# A nanobody against the Apple domain of human plasma kallikrein

The starting design was a nanobody (VHH) that lay with its CDR3 across strands of an Apple domain of human plasma kallikrein, while CDR1, CDR2 and part of the framework gathered around a short helix.

Target sequence: CHSKIYPGVDFGGEELNVTFVKGVNVCQETCTKMIRCQFFTYSLLPEDCKEEKCKCFLRLSMDGSPTRIAYGTQGSSGYSLRLC

Starting nanobody: QWQLVESGGGLVQAGGSLRLSCTASGFTLSNYKNAWYRQTAGNEREWVAFINRGGSTKYAKSVKGRFTISRDNAKNTVYLQMNSLKPEDTAVYYCATIDRKSSNRPARIYWGQGTPVTVSS

Structure prediction before any mutation:
């Protein structure tokens, strides 16, 4: 079970969807509710935020792991809780 | 080599004003998105004002109506006009240049060294 949220980390992969949500925990919940979503990145860049909601990038890959990982970013990333 | 140098910080009484400046060298600011961030001790940096390449702006809720970001392309300088300052505005203010190749990729951010602002009651 990969419940941890990784601050400052961007999980790259194939894009399923991008939605605006109010907080990283809601982004994780959204990924968890979407059957194909394996991991996500919640962006805190000013260009990705409107009012109190920010972009939640919902993603997948062939083996369920991010295909790119970046550090020192303005945001947080994590995994779907579906396998918990 | 890319550099961002902030100036204009200092001590000011509540209700007062300050103008921060950030001058870039080694690159042209208007080719990028620019922002001001601030940081208090023990906390992460948070953005307060943002200007995109085309000049449109955004502000954090806590500063909207009081702070104004602007850019002077001839001077390669971005400004933060801070009015009606409150003690909670006390922080180190950082100029940032945001370089992002696409909306679904992470951004590379270039930071200045910071300029401290103290607002006394």
């Amino acid at each position: 079970c990969h419940s941890k949220i990784y601050p400052g980390v961007d999980f790259g992969g194939e894009e399923l969807n991008v939605t605006f949500v109010k907080g990283v925990n809601v982004c994780q919940e959204t990924c968890t509710k979407m059957i194909r979503c394996q991991f996500f990145t919640y962006s805190l860049l000013p260009e990705d935020c409107k009012e109190e909601k920010c972009k939640c990038f919902l993603r997948l890959s062939m083996d369920g792991s991010p295909t790119r990982i970046a550090y020192g970013t303005q945001g947080s990333s994590g995994y779907s809780l579906r396998l918990c | 080599q890319w550099q961002l140098v902030e100036s204009g910080g200092g001590l000011v009484q509540a209700g007062g004003s300050l103008r921060l400046s950030c001058t870039a060298s080694g690159f042209t600011l208007s080719n990028y998105k620019n922002a001001w961030y601030r940081q208090t001790a023990g906390n992460e940096r948070e953005w307060v004002a943002f200007i995109n390449r085309g000049g449109s702006t955004k502000y954090a809720k806590s500063v909207k109506g009081r702070f104004t970001i602007s850019r002077d392309n001839a001077k390669n300088t971005v400004y933060l006009q801070m009015n009606s300052l409150k003690p909670e505005d006390t922080a180190v203010y950082y100029c940032a240049t945001i370089d992002r190749k696409s909306s679904n990729r992470p951004a590379r951010i270039y930071w200045g060294q910071g300029t401290p602002v103290t607002v006394s009651s």

All structures and binding outcomes here were computed, and none was measured. Residues are numbered sequentially along each chain, without an antibody numbering scheme.

At the helix, the binder's W47, F50 and I98 surrounded target P46. Binder K33 and R100 formed salt bridges with target E47, and R100 also paired with target D48. Over the strands, binder residues N104 to P106 met the target's R59, R68, D10 and A70, while binder I109 and W111 rested against target Q74. Each mutant was built on the current lead and compared with it, beginning with this design.

## CDR3 over the target's strands

P106Y was predicted to weaken binding severely. The proline had nestled against target D10 and A70, and with tyrosine the model could not place the nanobody reliably. A large ring may not fit there, or the loop may need proline's restricted backbone.

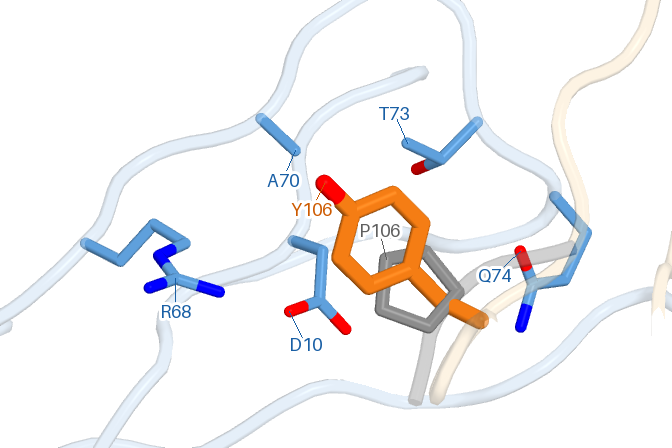
P106Y near target D10, R68 and A70, with the old side chain in gray, the new one in orange and target residues in blue. Each close-up shows one of several predicted models, with close polar atoms joined by dashes; a bond that most other predictions lack is treated as absent in the text.

The combination of K33S, R105W and I109V was predicted to be deleterious. S33 replaced the salt bridge to target E47 with a hydrogen bond, W105 lay against target R68, and V109 touched target T73 instead of Q74. Binder K61 also lost its salt bridge to target E52. This mutant alone could not show which substitution was responsible.

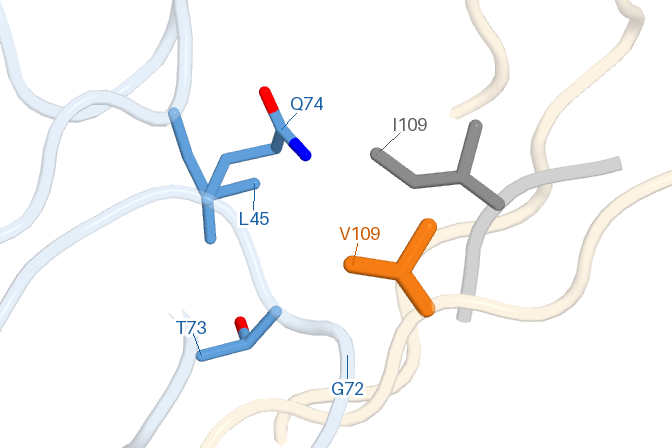
I109V beside target L45, G72, T73 and Q74.

R105W by itself lowered predicted affinity. Tryptophan kept the contact with target R68 and removed a close pairing of positive charges, which ought to help. However, the backbone hydrogen bond from binder N104 moved from target R59 to R68, so a shift in the loop may have outweighed that relief.

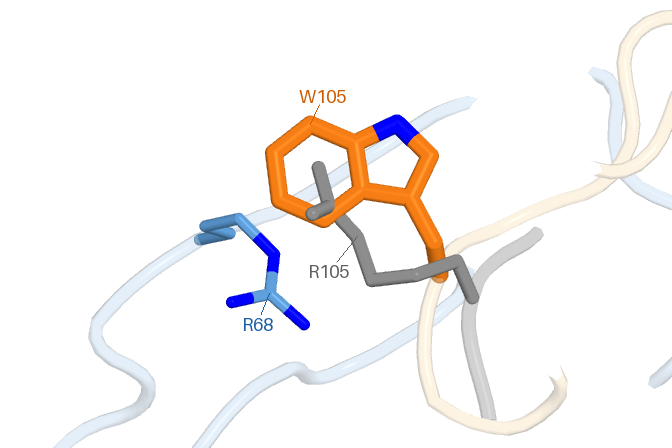
R105W next to target R68.

With P106H, the nanobody was far less likely to bind, by the model. No dependable arrangement replaced proline's fit against target D10 and A70. As with tyrosine, an aromatic ring seemed a poor substitute for a compact, rigid residue.

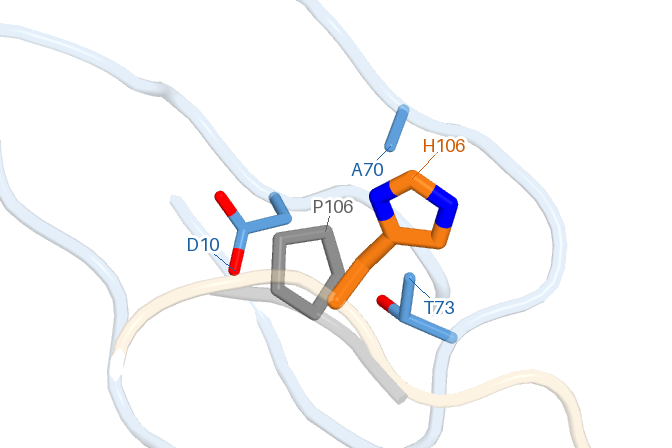
P106H near target D10, A70 and T73.

Together, R100N, N104Q and P106R were predicted to destabilize the complex greatly. They removed the charge that paired with target E47 and D48, altered the residue bonded to target R59, and took away the proline. The binding geometry became uncertain, and the three effects could not be separated.

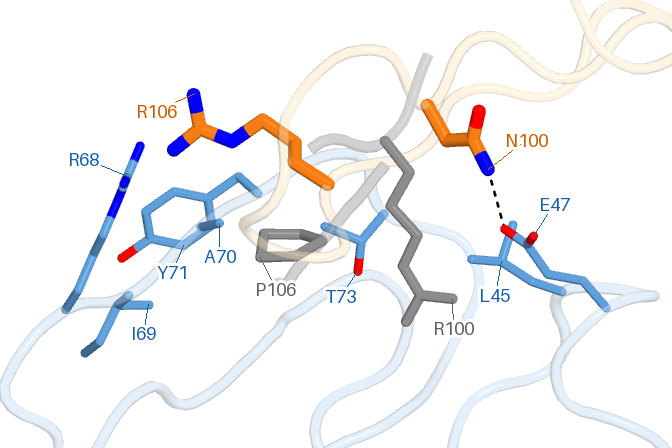
P106R and R100N, with target residues including L45, E47, R68 and A70.

## Polar positions in CDR2 and CDR3

K58G was predicted to be strongly deleterious. This CDR2 lysine had donated hydrogen bonds to the target backbone at P46 and C49, and without it the model found no convincing placement. Its long, charged side chain probably tethered the end of the helix, although glycine could also have loosened CDR2.

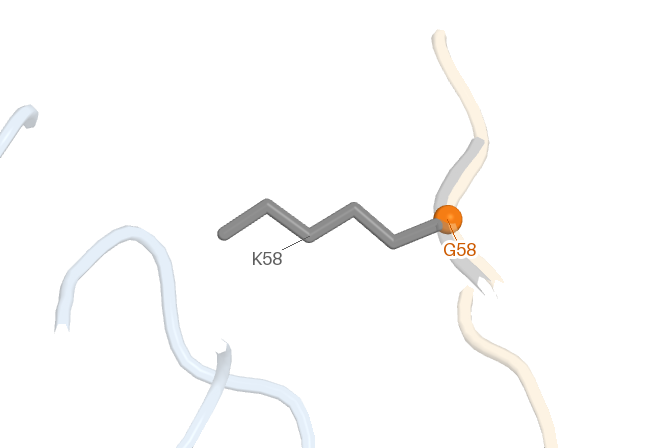
K58G, with the old binder overlaid on the new pose and no target residue near enough to draw.

Predicted affinity fell sharply with N104V. The asparagine had bonded to target R59 through its backbone, which valine could in principle also do, so that contact did not explain why the pose became unreliable. Perhaps a branched, nonpolar residue disfavored the local turn.

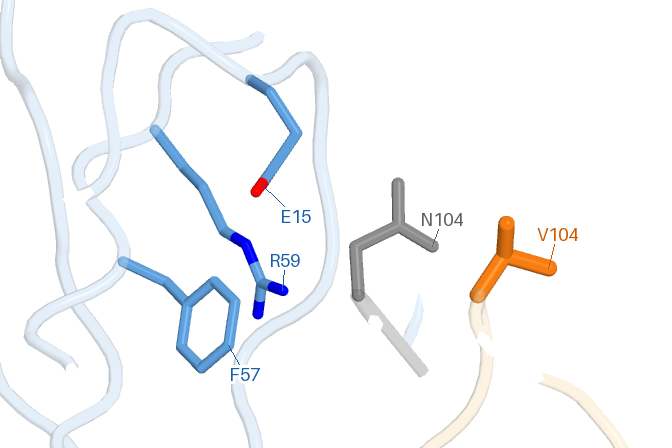
N104V among target E15, F57 and R59.

S103Y was predicted to be neutral. Serine only grazed target F57, and tyrosine did no more, so the added ring apparently found nothing useful to cover. The starting design remained the current lead.

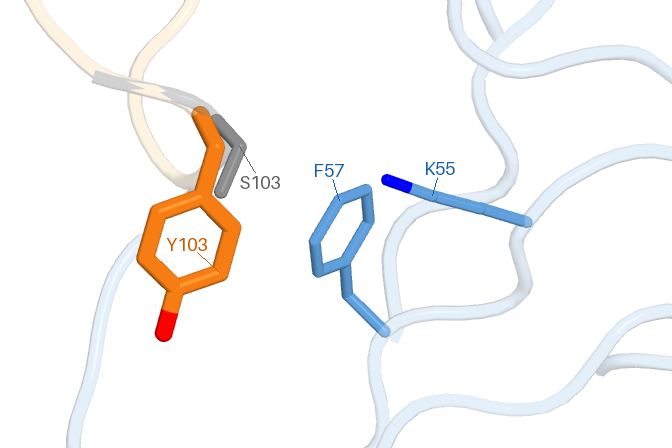
S103Y near target K55 and F57.

## The target's R68 to T73 stretch and its helix

R105W, R108Y and I109V in combination were predicted to strengthen binding. R108 had made no lasting target contact, whereas Y108 settled against target A70. W105 lay along target R68 and bonded through its backbone to target R59, V109 met target T73, and binder R100 gained a salt bridge to target D10. Exchanging two arginines for aromatic rings plausibly suited a patch that already carried positive charge. All three substitutions were carried forward.

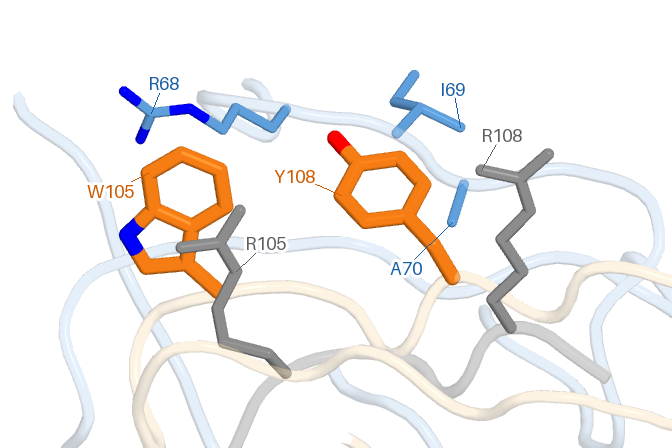
R105W and R108Y beside target R68, I69 and A70.

Adding K33S was predicted to be slightly beneficial, and it joined the current lead. The salt bridge to target E47 became a hydrogen bond, while binder R100 lost its contacts with target D10 and F57 but also an unfavorable approach to target R59. These mixed changes gave no clear reason for the gain. More usefully, this design differed from the earlier K33S, R105W, I109V mutant only by R108Y, which showed that the tyrosine made the difference in that background.

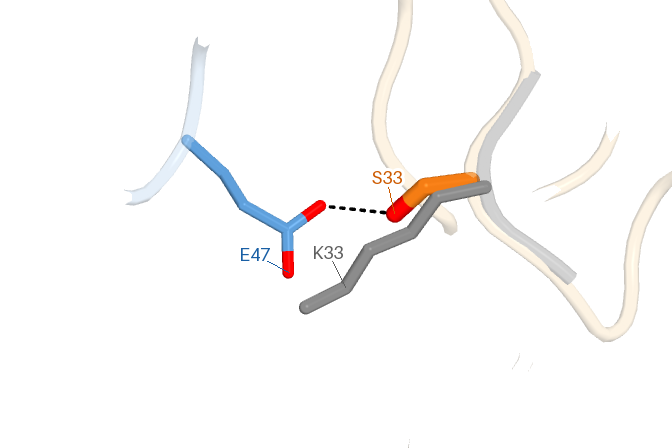
K33S next to target E47.

## CDR3 between target D10, L45 and R68

A107I left predicted affinity about the same and was not kept. Alanine had made backbone hydrogen bonds to target D10 and T73. Isoleucine retained the first and added nonpolar contact with target L45 and F57, but binder S33, K58 and S103 each lost a hydrogen bond. The gains and losses may have cancelled.

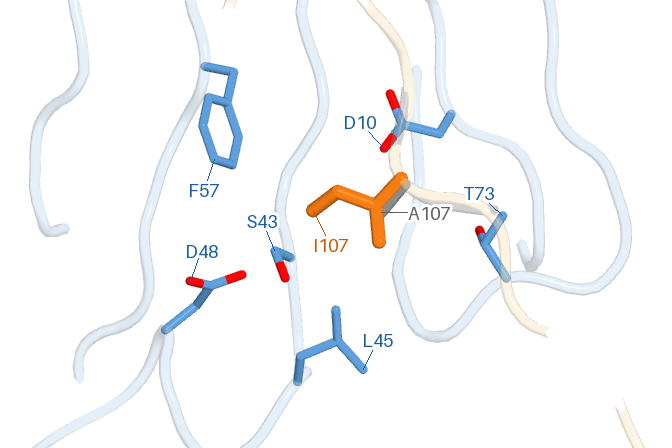
A107I among target residues including D10, L45, F57 and T73.

W105D probably weakened predicted binding, so tryptophan stayed. Aspartate might be expected to pair with target R68, yet it hardly reached that residue. The backbone bond to target R59 disappeared, as did the bond from binder S33 to target E47. Covering the arginine seemed to matter more than offering an opposite charge.

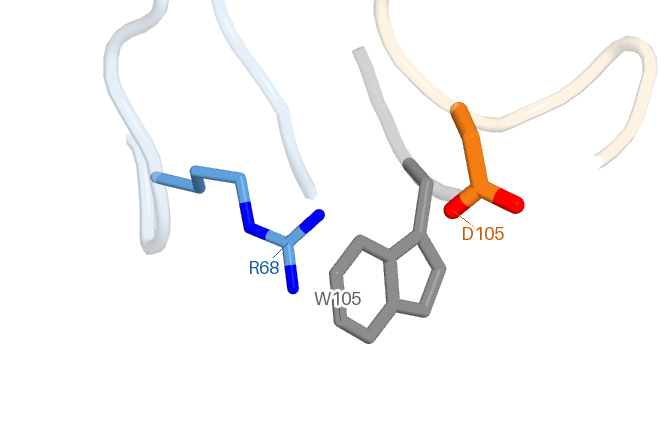
W105D next to target R68.

The mutant carrying R100K, N104S and W105R was much less likely to bind, by the model. In the current lead, R100 paired with target E47 and D48, N104 hydrogen-bonded to the target backbone at G13 and E15, and W105 covered target R68. Changing all three left no trustworthy pose from which to apportion the loss.

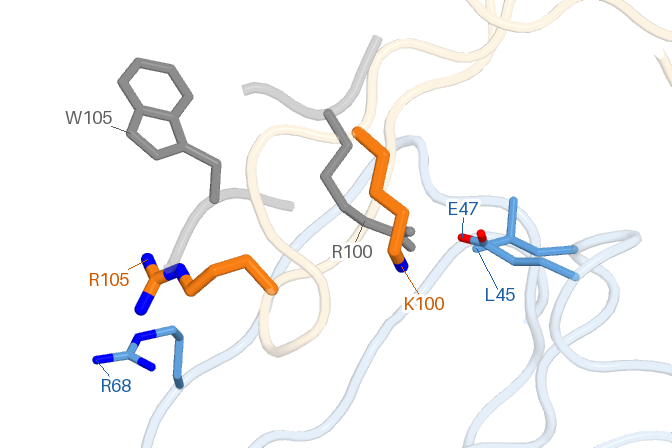
R100K and W105R with target L45, E47 and R68, the old binder overlaid on the new pose.

A107T was predicted to stabilize the complex and became part of the current lead. Threonine kept the backbone bond to target D10 and reached target L45, giving up the bond to target T73 and the one between binder S103 and target E15. Unlike isoleucine, it left binder K58 bonded to target C49. Its intermediate size may have filled the space with less disturbance.

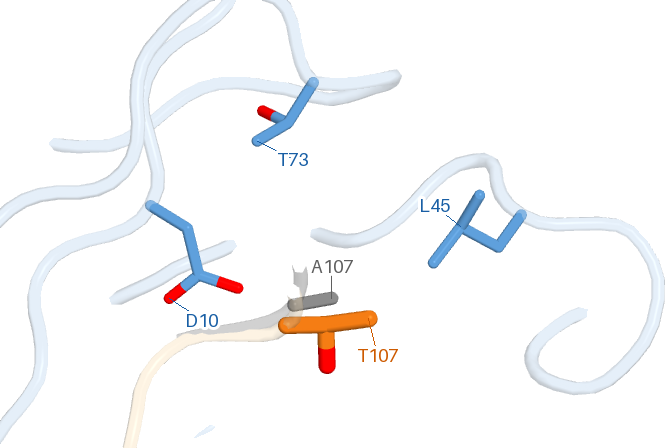
A107T beside target D10, L45 and T73.

The reversion W105R was predicted to weaken binding. Arginine again brought a positive charge close to target R68, while binder S103 lost its backbone bond to target R59 and binder N104 lost its hold on target G13. Tryptophan was therefore retained. Since it had been unfavorable alone in the starting design, its value appeared to depend on the surrounding loop, possibly on Y108.

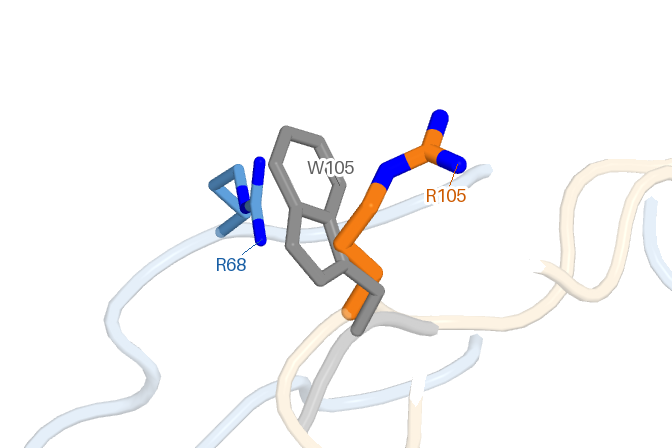
W105R next to target R68.

Combining S33K, I98K and N104H gave a far lower predicted affinity. S33 had only brushed target E47, but I98 had leaned on target L45 and N104 had gripped the target backbone at G13 and E15. A charge in a nonpolar contact or a ring in a tight turn could each be costly, though the modelled complex was too uncertain to tell.

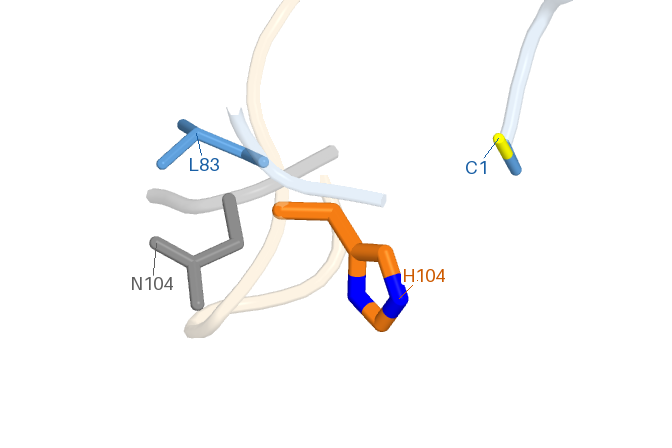
N104H with target C1 and L83, the old binder overlaid on the new pose.

## The interface as a whole

The best design carried K33S, R105W, A107T, R108Y and I109V. Its predicted binding was far stronger than that of the start, and its interface was modelled with confidence.

Final nanobody: QWQLVESGGGLVQAGGSLRLSCTASGFTLSNYSNAWYRQTAGNEREWVAFINRGGSTKYAKSVKGRFTISRDNAKNTVYLQMNSLKPEDTAVYYCATIDRKSSNWPTYVYWGQGTPVTVSS

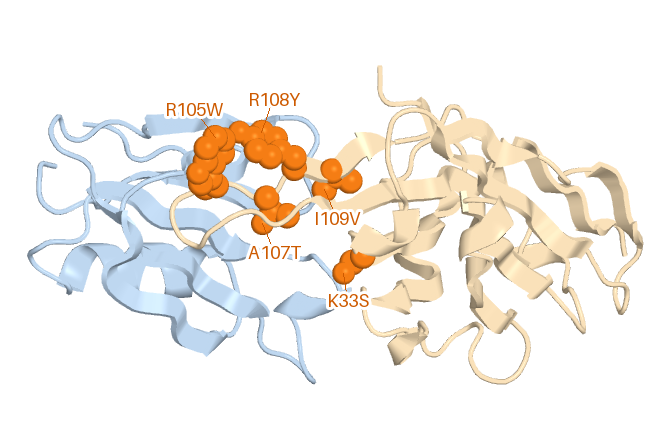
The final complex, with the target in pale blue, the binder in pale orange and side chains that differ from the start as orange spheres.

At the target's helix, the predictions favored keeping binder K58 to bond with exposed backbone. The best design also retained aromatic W47 and F50 around target P46, nonpolar I98 against target L45, and R100 opposite target E47 and D48, although none of these binder residues was varied alone. Serine was slightly preferred to lysine at binder position 33.

Across the strands, the predictions favored a CDR3 with asparagine at 104 for hydrogen bonds to the target backbone, proline at 106, a modestly sized threonine at 107 and tyrosine at 108 against target A70. In that setting they preferred tryptophan at 105 to either charged residue tried opposite target R68. Valine at binder position 109 was never assessed separately. The clearest things to avoid in the binder, by the model, were bulky replacements for P106, valine in place of N104 and loss of the K58 side chain.